A phenylalanine near the end of the target chain, the first of an adjacent pair, lies in a hydrophobic patch bordered by a strand and several charged residues. The target is the tRNA threonylcarbamoyladenosine biosynthesis protein TsaE from Rosistilla, and the design is a 65-residue minibinder.

Target: MHNHQLCRMSIHSLDDTDRLGRMLAQRLPDRATIGLVGTLGAGKTRLVQSVAAAIGVPEGTATSPTFTLIQPYHAANKKIYHVDAYRVNDLDEFLELGIEELMEEPGAWVFVEWGDRVADVFPDETLWLRIEVASPTQREVTFFGDPAVWESLFFNSL

Starting binder: MFTKEELEDIKRVFELKLNSGNYDVKVLGFNIEFTPEAAKIFYTSRIEKAERLIRRVERRERRRR

Folding the sequences together gives this model.
């Protein structure tokens, strides 16, 4: 599931979550799968909303797709597939939704809330973000992934 | 495009961070703390990229002569 723990960072406000969303929007490669792990209320949905907003998806469009399992968002030349695995109990049924095809689509970012529940279907190149509640206003975000794939998150030209 | 001097300075910065155990980086206002293992991989990768670019600049300068 996880290749390497890369780093930790602290989130102290919703503004920080929005800034993390902008960082991801600026730094993610053209195609990416991102697994989000954390308890209810940890900030997984807000982070996806922040990424969507950063690429121009209208405010209020991105909501947790609890019943539909998969919700697409489009803006600019980008697609976001917002997935919520909270209710998934059958991995084969999850795969029949076509998740693997979405993960391979050029120009697509796939964000999977509760991704640890379906970790076995994820490619090795998946970025994992674990969001832990440190206090009512503070979260700790730990990044896991293949360093060779994800160095562009942290380094621009060099 | 970076000059050779700029590339040498960039290389030196990452060498110093690696040798001093400085695993912190700032990205878009965040303080990000790498694990020692990730930092070694990242900083070595940056050093090697800088070295490749330095060699490319050196070859270009020789061709202009």
């Amino acid at each position: 599931m996880h290749n390497h723990q890369l780093c930790r960072m602290s989130i102290h406000s919703l503004d920080d979550t929005d800034r993390l969303g902008r960082m991801l929007a600026q730094r993610l490669p053209d195609r990416a799968t991102i697994g989000l792990v954390g308890t209810l209320g940890a900030g997984k949905t807000r982070l996806v909303q922040s990424v969507a907003a950063a690429i121009g998806v209208p405010e209020g469009t991105a909501t947790s797709p609890t019943f539909t399992l998969i919700q697409p968002y489009h803006a600019a030349n980008k697609k976001i597939y917002h997935v919520d695995a909270y209710r998934v109990n059958d991995l084969d049924e999850f795969l029949e939704l076509g998740i693997e095809e979405l993960m391979e689509e050029p120009g697509a970012w796939v964000f999977v809330e509760w991704g640890d529940r379906v970790a076995d279907v994820f490619p090795d190149e998946t970025l994992w973000l674990r969001i832990e509640v440190a206090s009512p206003t503070q979260r700790e975000v730990t990044f896991f992934g293949d360093p060779a794939v994800w160095e562009s998150l942290f380094f621009n030209s060099l | 495009m970076f000059t050779k001097e700029e590339l040498e300075d960039i290389k030196r910065v990452f060498e110093l961070k690696l040798n001093s155990g400085n695993y912190d980086v700032k990205v878009l206002g965040f303080n990000i703390e790498f694990t020692p293992e990730a930092a070694k991989i990242f900083y070595t990768s940056r050093i090697e990229k800088a070295e490749r670019l330095i060699r490319r600049v050196e070859r270009r300068e020789r061709r202009r002569r």

All structures and outcomes here are computed rather than measured, so real binding may differ. Each round alters the incumbent, the best design so far. Residues belong to the binder unless marked as the target's.

Q: Is serine in place of Glu33 worth keeping?

A: Yes, predicted binding improves, and Ser33 carries forward. Either residue, on the binder's second strand, makes a backbone hydrogen bond with target Arg8, so the benefit may be indirect. Ile32 now meets target Met9, and Arg46 bonds to the backbone of target Asn156.

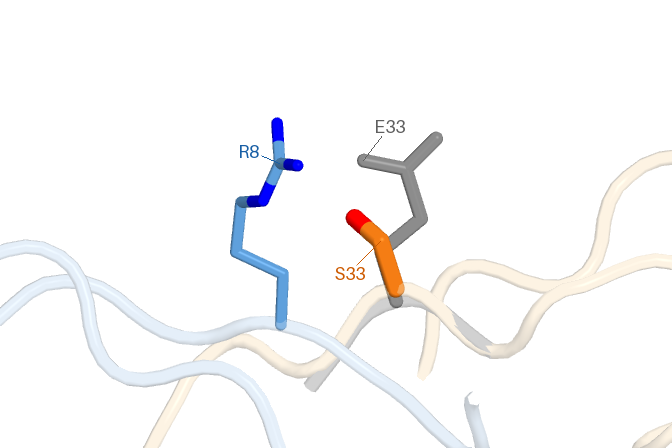
Serine (new, orange) in place of Glu33 (old, gray), with target Arg8 (blue). Here and below, any dashes link polar atoms that lie close in one sampled model; some don't hold up in repeat predictions, and the text doesn't count them.

Q: Are proline in place of Phe30 and methionine in place of Arg46 tolerated?

A: No, predicted affinity falls sharply, and the binder cannot be placed reliably. Phe30 ordinarily rests against target Met9, Ile11, Arg19, Leu20 and Met23, while Arg46, on the second helix, forms a salt bridge with target Glu151. Proline lacks an aromatic ring and may distort the strand, but this round cannot separate the changes.

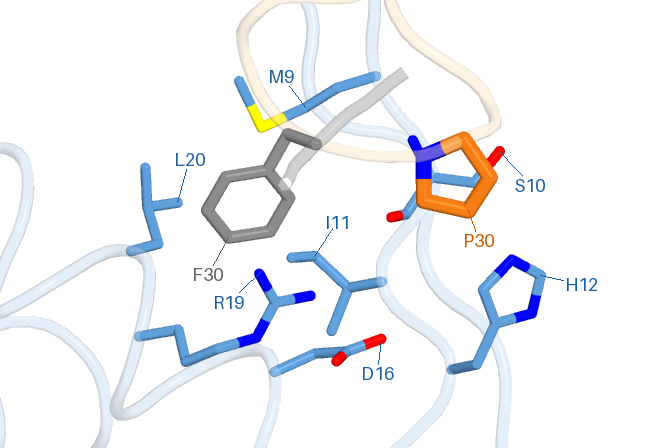
Proline in place of Phe30, overlaid on the earlier pose, with target Met9, Ile11 and Arg19.

Q: With asparagine in place of Ser33 and lysine in place of Arg46, is the binder stronger or weaker?

A: Weaker, by prediction. Asn33 keeps the backbone bond and Lys46 the salt bridge, but the bond to target Asn156 disappears and Leu53 leaves target Leu158. Either change could be responsible.

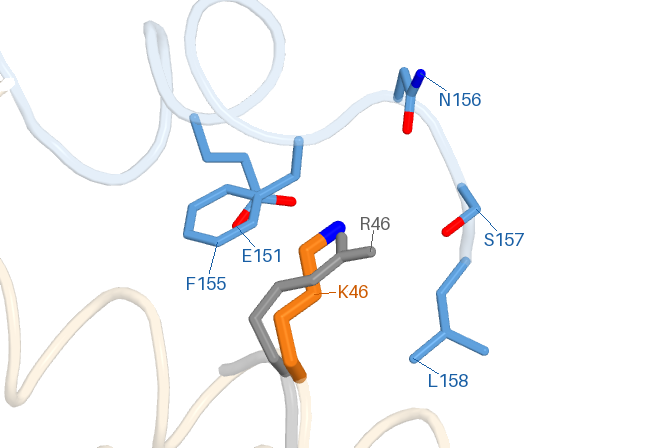
Lysine in place of Arg46, with target Glu151 and Asn156.

Q: Any binding penalty from arginine in place of Val27?

A: None is predicted, and no bonus either, so valine stays. This first-strand position trades side-chain contact with target Phe154 for a hydrogen bond to its backbone and contact with target Phe155. Elsewhere, a backbone bond to target Ser10 appears and one to target Arg19 goes, so gains and losses may cancel.

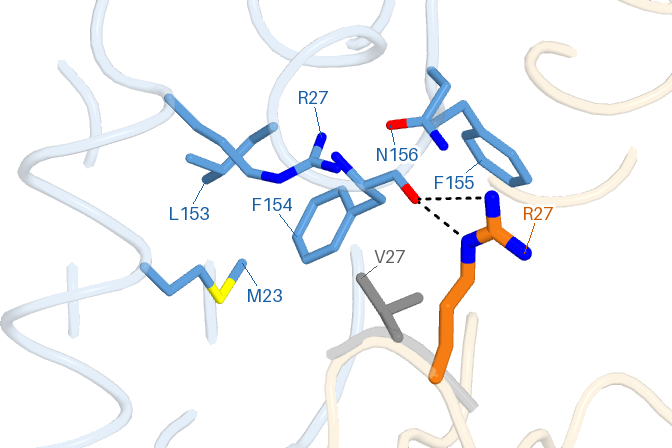
Arginine in place of Val27, with target Phe154 and Phe155.

Q: Are alanine in place of Leu28 and lysine in place of Arg46 a help, a hindrance or neither?

A: Neither, in the model, and the incumbent stands. In its loop, Ala28 still touches target Met23 and bonds through its backbone to target Arg19. Lys46 keeps the salt bridge with target Glu151, although Ser45 loses its bond there. Lysine is thus acceptable in this pairing.

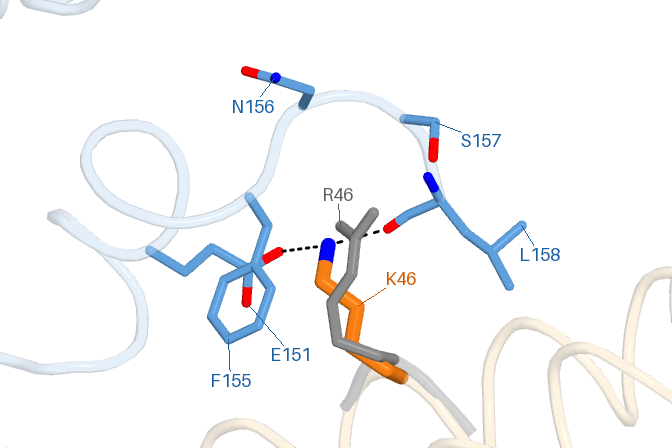
Lysine in place of Arg46, with target Glu151 and Leu158.

Q: What does lysine in place of Phe34 do to the interaction?

A: It greatly loosens the predicted interaction, leaving no dependable binding position. Phe34 reaches from a loop to target Cys7, Phe154 and Phe155. Burying a charge among these nonpolar groups is probably costly.

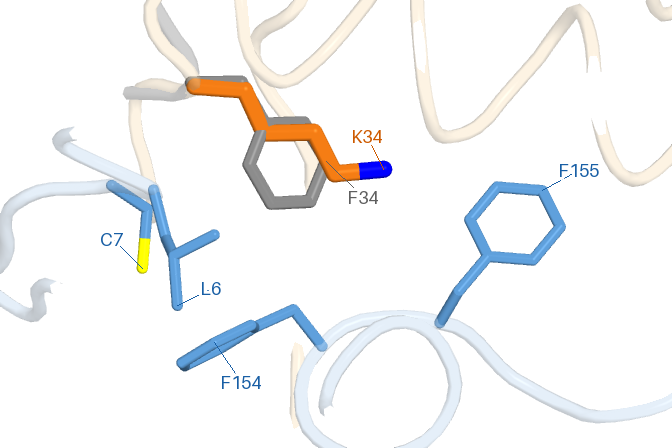
Lysine in place of Phe34, with target Cys7, Phe154 and Phe155.

Q: Are leucine in place of Phe34 and methionine in place of Ala38 worth adopting?

A: No, modelled binding declines steeply. Leu34 holds target Phe154 but loses target Cys7 and Phe155. Met38, on the second helix, keeps target Leu6 and adds target Pro147. Its extra bulk may unsettle the fit, though neither change is tested alone.

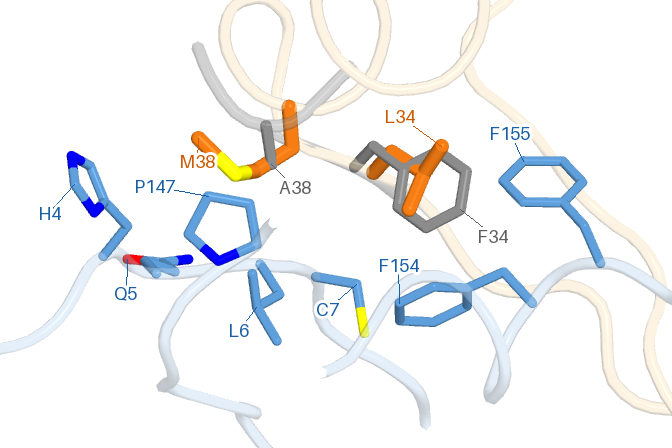
Leucine in place of Phe34 and methionine in place of Ala38, with target Leu6, Pro147 and Phe154.

Q: Are tyrosine in place of Phe30 and leucine in place of Phe34 tolerated?

A: Yes, with expected affinity about unchanged, though neither is kept. Tyr30 bonds to the backbone of target Ser10 but gives up target Ile11, Leu20 and Met23. Leu34 and Val25 each touch both target Phe154 and Phe155, suggesting that aliphatic side chains can sometimes cover this pair adequately.

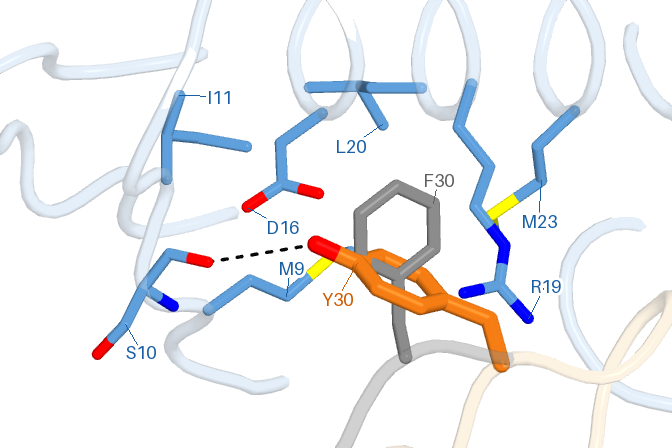
Tyrosine in place of Phe30, with target Met9, Ser10 and Arg19.

Q: Do methionine in place of Phe34 and threonine in place of Arg46 make a stronger or weaker binder?

A: A much weaker one, as computed. Met34 loses target Phe155, as does the short Thr46, which only grazes target Glu151 and Leu158. Uncovering that ring from both positions may explain the drop.

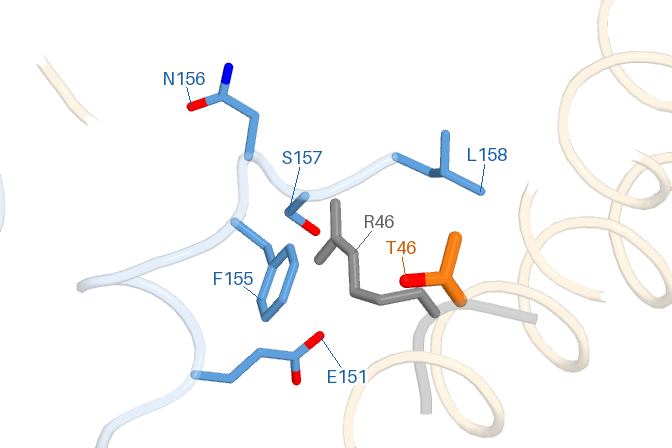
Threonine in place of Arg46, with target Glu151, Phe155 and Leu158.

Q: Any penalty from tryptophan in place of both Val25 and Phe30?

A: None; the prediction is a bonus, and both join the incumbent. Val25, on the first strand, has no lasting target contact, whereas Trp25 lies against target Phe154 and Phe155 and bonds to the former's backbone. Trp30 keeps the partners of Phe30 and adds target Asp16. The larger rings plausibly bury enough surface to outweigh lost backbone bonds to target Arg8 and Arg19, but their separate shares are unknown.

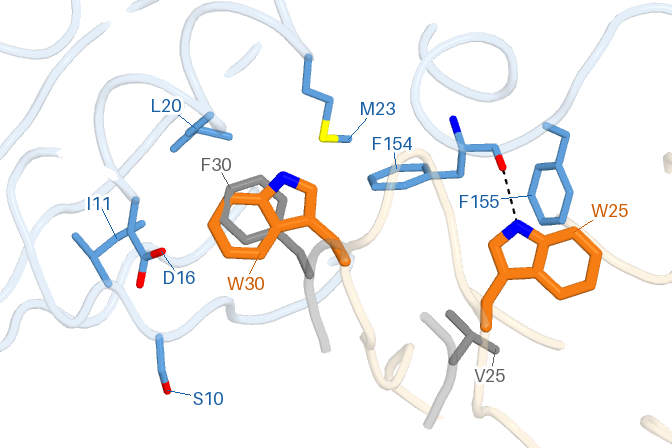
Tryptophan in place of Val25 and Phe30, with target Asp16, Met23, Phe154 and Phe155.

Q: What is the verdict on tyrosine in place of Phe2 and arginine in place of Val27?

A: A large hindrance to predicted binding. Near the binder's N-terminus, either ring touches target Leu158. Binder Arg27 makes hydrogen bonds to target Phe154 and Asn156, but approaches the target's own Arg27, where like charges may repel.

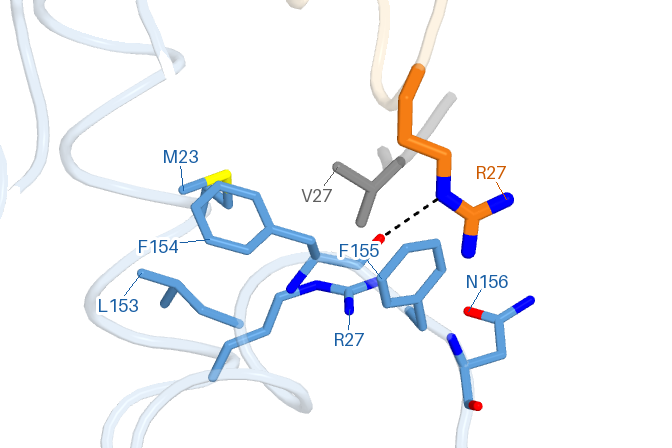
Arginine in place of Val27, with target Arg27, Phe154 and Asn156.

Q: What does arginine in place of Val27, alone, do to this incumbent?

A: It loosens the modelled interaction severely. Arginine bonds to the backbone of target Phe154, Trp25 loses both its bond and its packing there, and the binder shifts. The same change is neutral alongside Val25, which suggests that arginine and tryptophan compete for one spot.

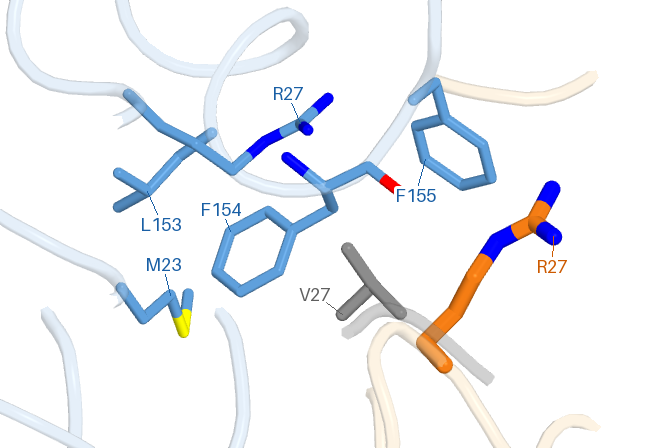
Arginine in place of Val27, with target Met23 and Phe154.

Q: Would tyrosine in place of Arg46 be worth keeping?

A: No, predicted binding declines. Tyrosine retains target Phe155, Asn156 and Leu158 but loses target Glu151, and Ile10 parts from target Leu158. The rigid ring may fit the target's tail less well than a flexible chain does.

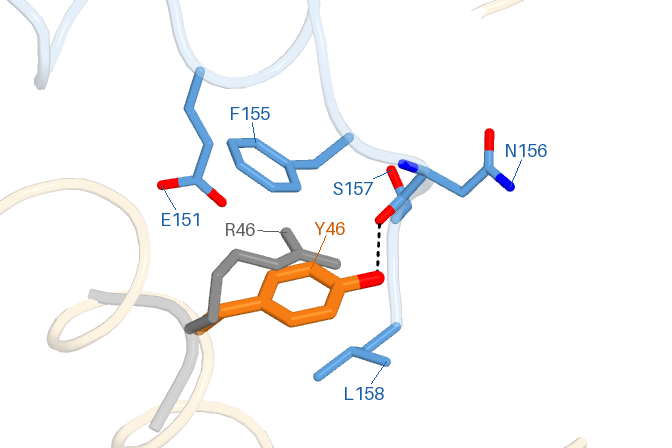
Tyrosine in place of Arg46, with target Glu151, Phe155 and Leu158.

Q: Is methionine in place of Arg46 tolerated without loss of affinity?

A: Yes, computed affinity holds level, and arginine stays. Methionine lies along target Phe155 and Leu158 without the salt bridge or the bond to target Asn156. Those polar contacts therefore look dispensable here, and their absence alone is an unlikely explanation for other losses at this position.

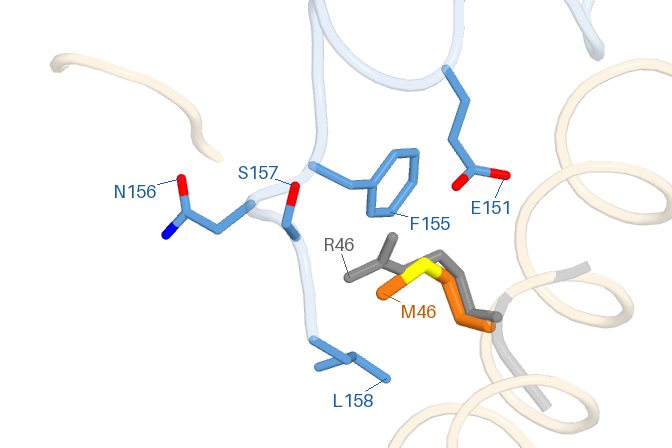
Methionine in place of Arg46, with target Phe155 and Leu158.

Q: With histidine in place of Asn31 and methionine in place of Phe42, is binding stronger or weaker?

A: Neither; it is predicted to be comparable, and the incumbent remains. Neither residue at strand position 31 steadily engages the target. On the second helix, Met42 loses target Leu6 but retains target Pro147, Glu151, Phe154 and Phe155, apparently filling much of the ring's space.

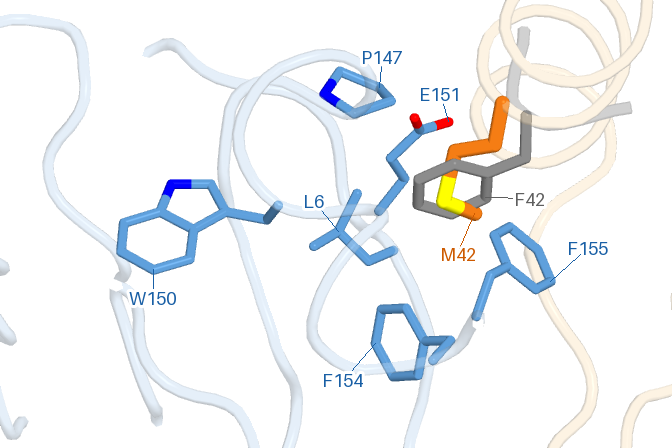
Methionine in place of Phe42, with target Leu6, Pro147 and Phe154.

Q: Any binding penalty from alanine in place of Val57?

A: None is expected, nor any bonus, so it is not adopted. This position late in the second helix has no stable target contact with either side chain.

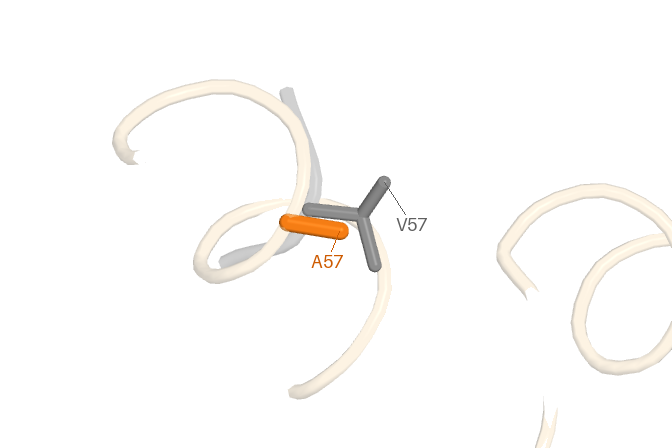
Alanine in place of Val57, with no target residue near enough to draw.

Q: Do arginine in place of Val27 and methionine in place of Arg46 help, hinder or do neither?

A: They hinder predicted binding greatly, and the complex is too uncertain to read new contacts from. Since Met46 alone is neutral, suspicion falls on replacing the valine that touches target Phe154, a change already damaging by itself in this incumbent.

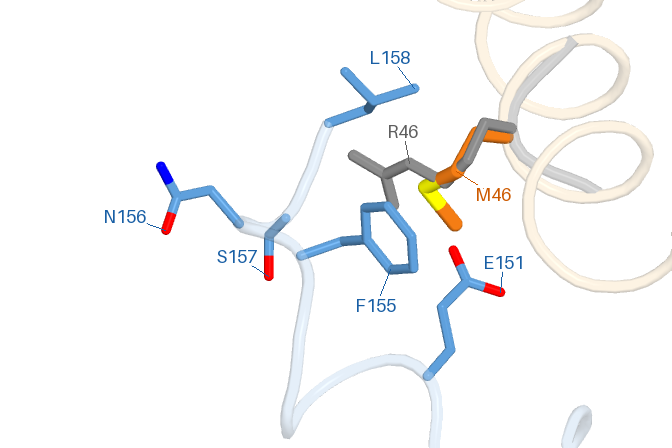
Methionine in place of Arg46, overlaid on the earlier pose, with target Glu151 and Phe155.

Q: What do arginine in place of Val27 and methionine in place of Phe42 do to the interaction?

A: They loosen it, in the model. Binder Arg27 sits near target Arg27 and bonds to the backbone of target Phe154, which Trp25 again loses. Met42 no longer reaches target Phe155. The contacts do not clearly explain why the loss is milder than with arginine alone.

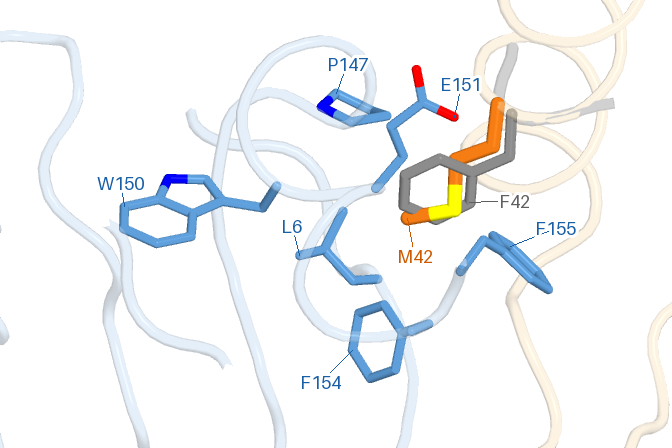
Methionine in place of Phe42, with target Pro147, Phe154 and Phe155.

Q: Are arginine in place of Val27 and histidine in place of Asn31 worth adopting?

A: No, predicted binding declines sharply. His31 merely brushes target Arg8 and Met9. Binder Arg27 again nears target Arg27 and bonds to target Phe154 while Trp25 lets go of it. A restored backbone bond between Ser33 and target Arg8 apparently cannot compensate.

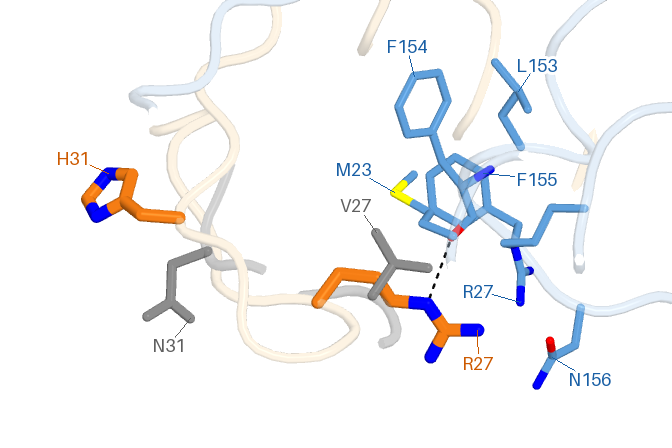
Arginine in place of Val27 and histidine in place of Asn31, with target Arg27 and Phe154.

The best design comes from the tenth round and carries Trp25, Trp30 and Ser33. It is predicted to bind far better than the start, with a confidently modelled interface.

Final binder: MFTKEELEDIKRVFELKLNSGNYDWKVLGWNISFTPEAAKIFYTSRIEKAERLIRRVERRERRRR

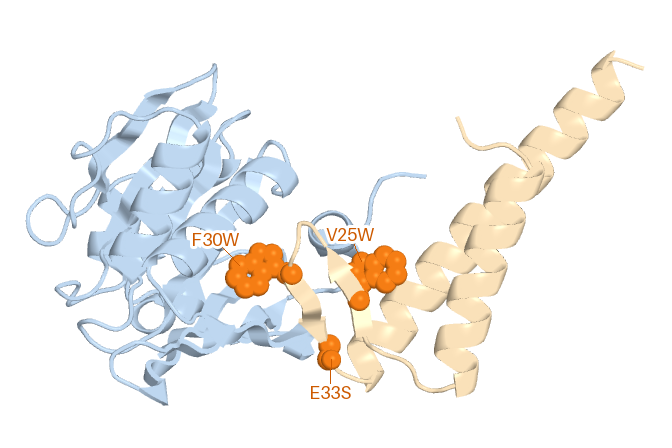
The final complex, with the target pale blue, the binder pale orange and side chains that differ from the start as orange spheres.

The predictions favor broad hydrophobic coverage of target Phe154 and Phe155, supplied by Trp25, Phe34 and Phe42 with support from Val27 and Ile32. They also favor a large aromatic at position 30, spanning the target's strand at Met9 and Ile11 and its helix from Asp16 to Met23. Thr35 adds hydrogen bonds to the backbone of target Gln5 and Leu6, and serine is preferred over glutamate at 33.

Position 46 appears to want a long, flexible side chain against target Phe155 and Leu158, with charge optional. Methionine at 42 and leucine at 34 pass only in some combinations. The predictions argue against lysine at 34, tyrosine at 46, probably proline at 30, and arginine at 27 once Trp25 is present.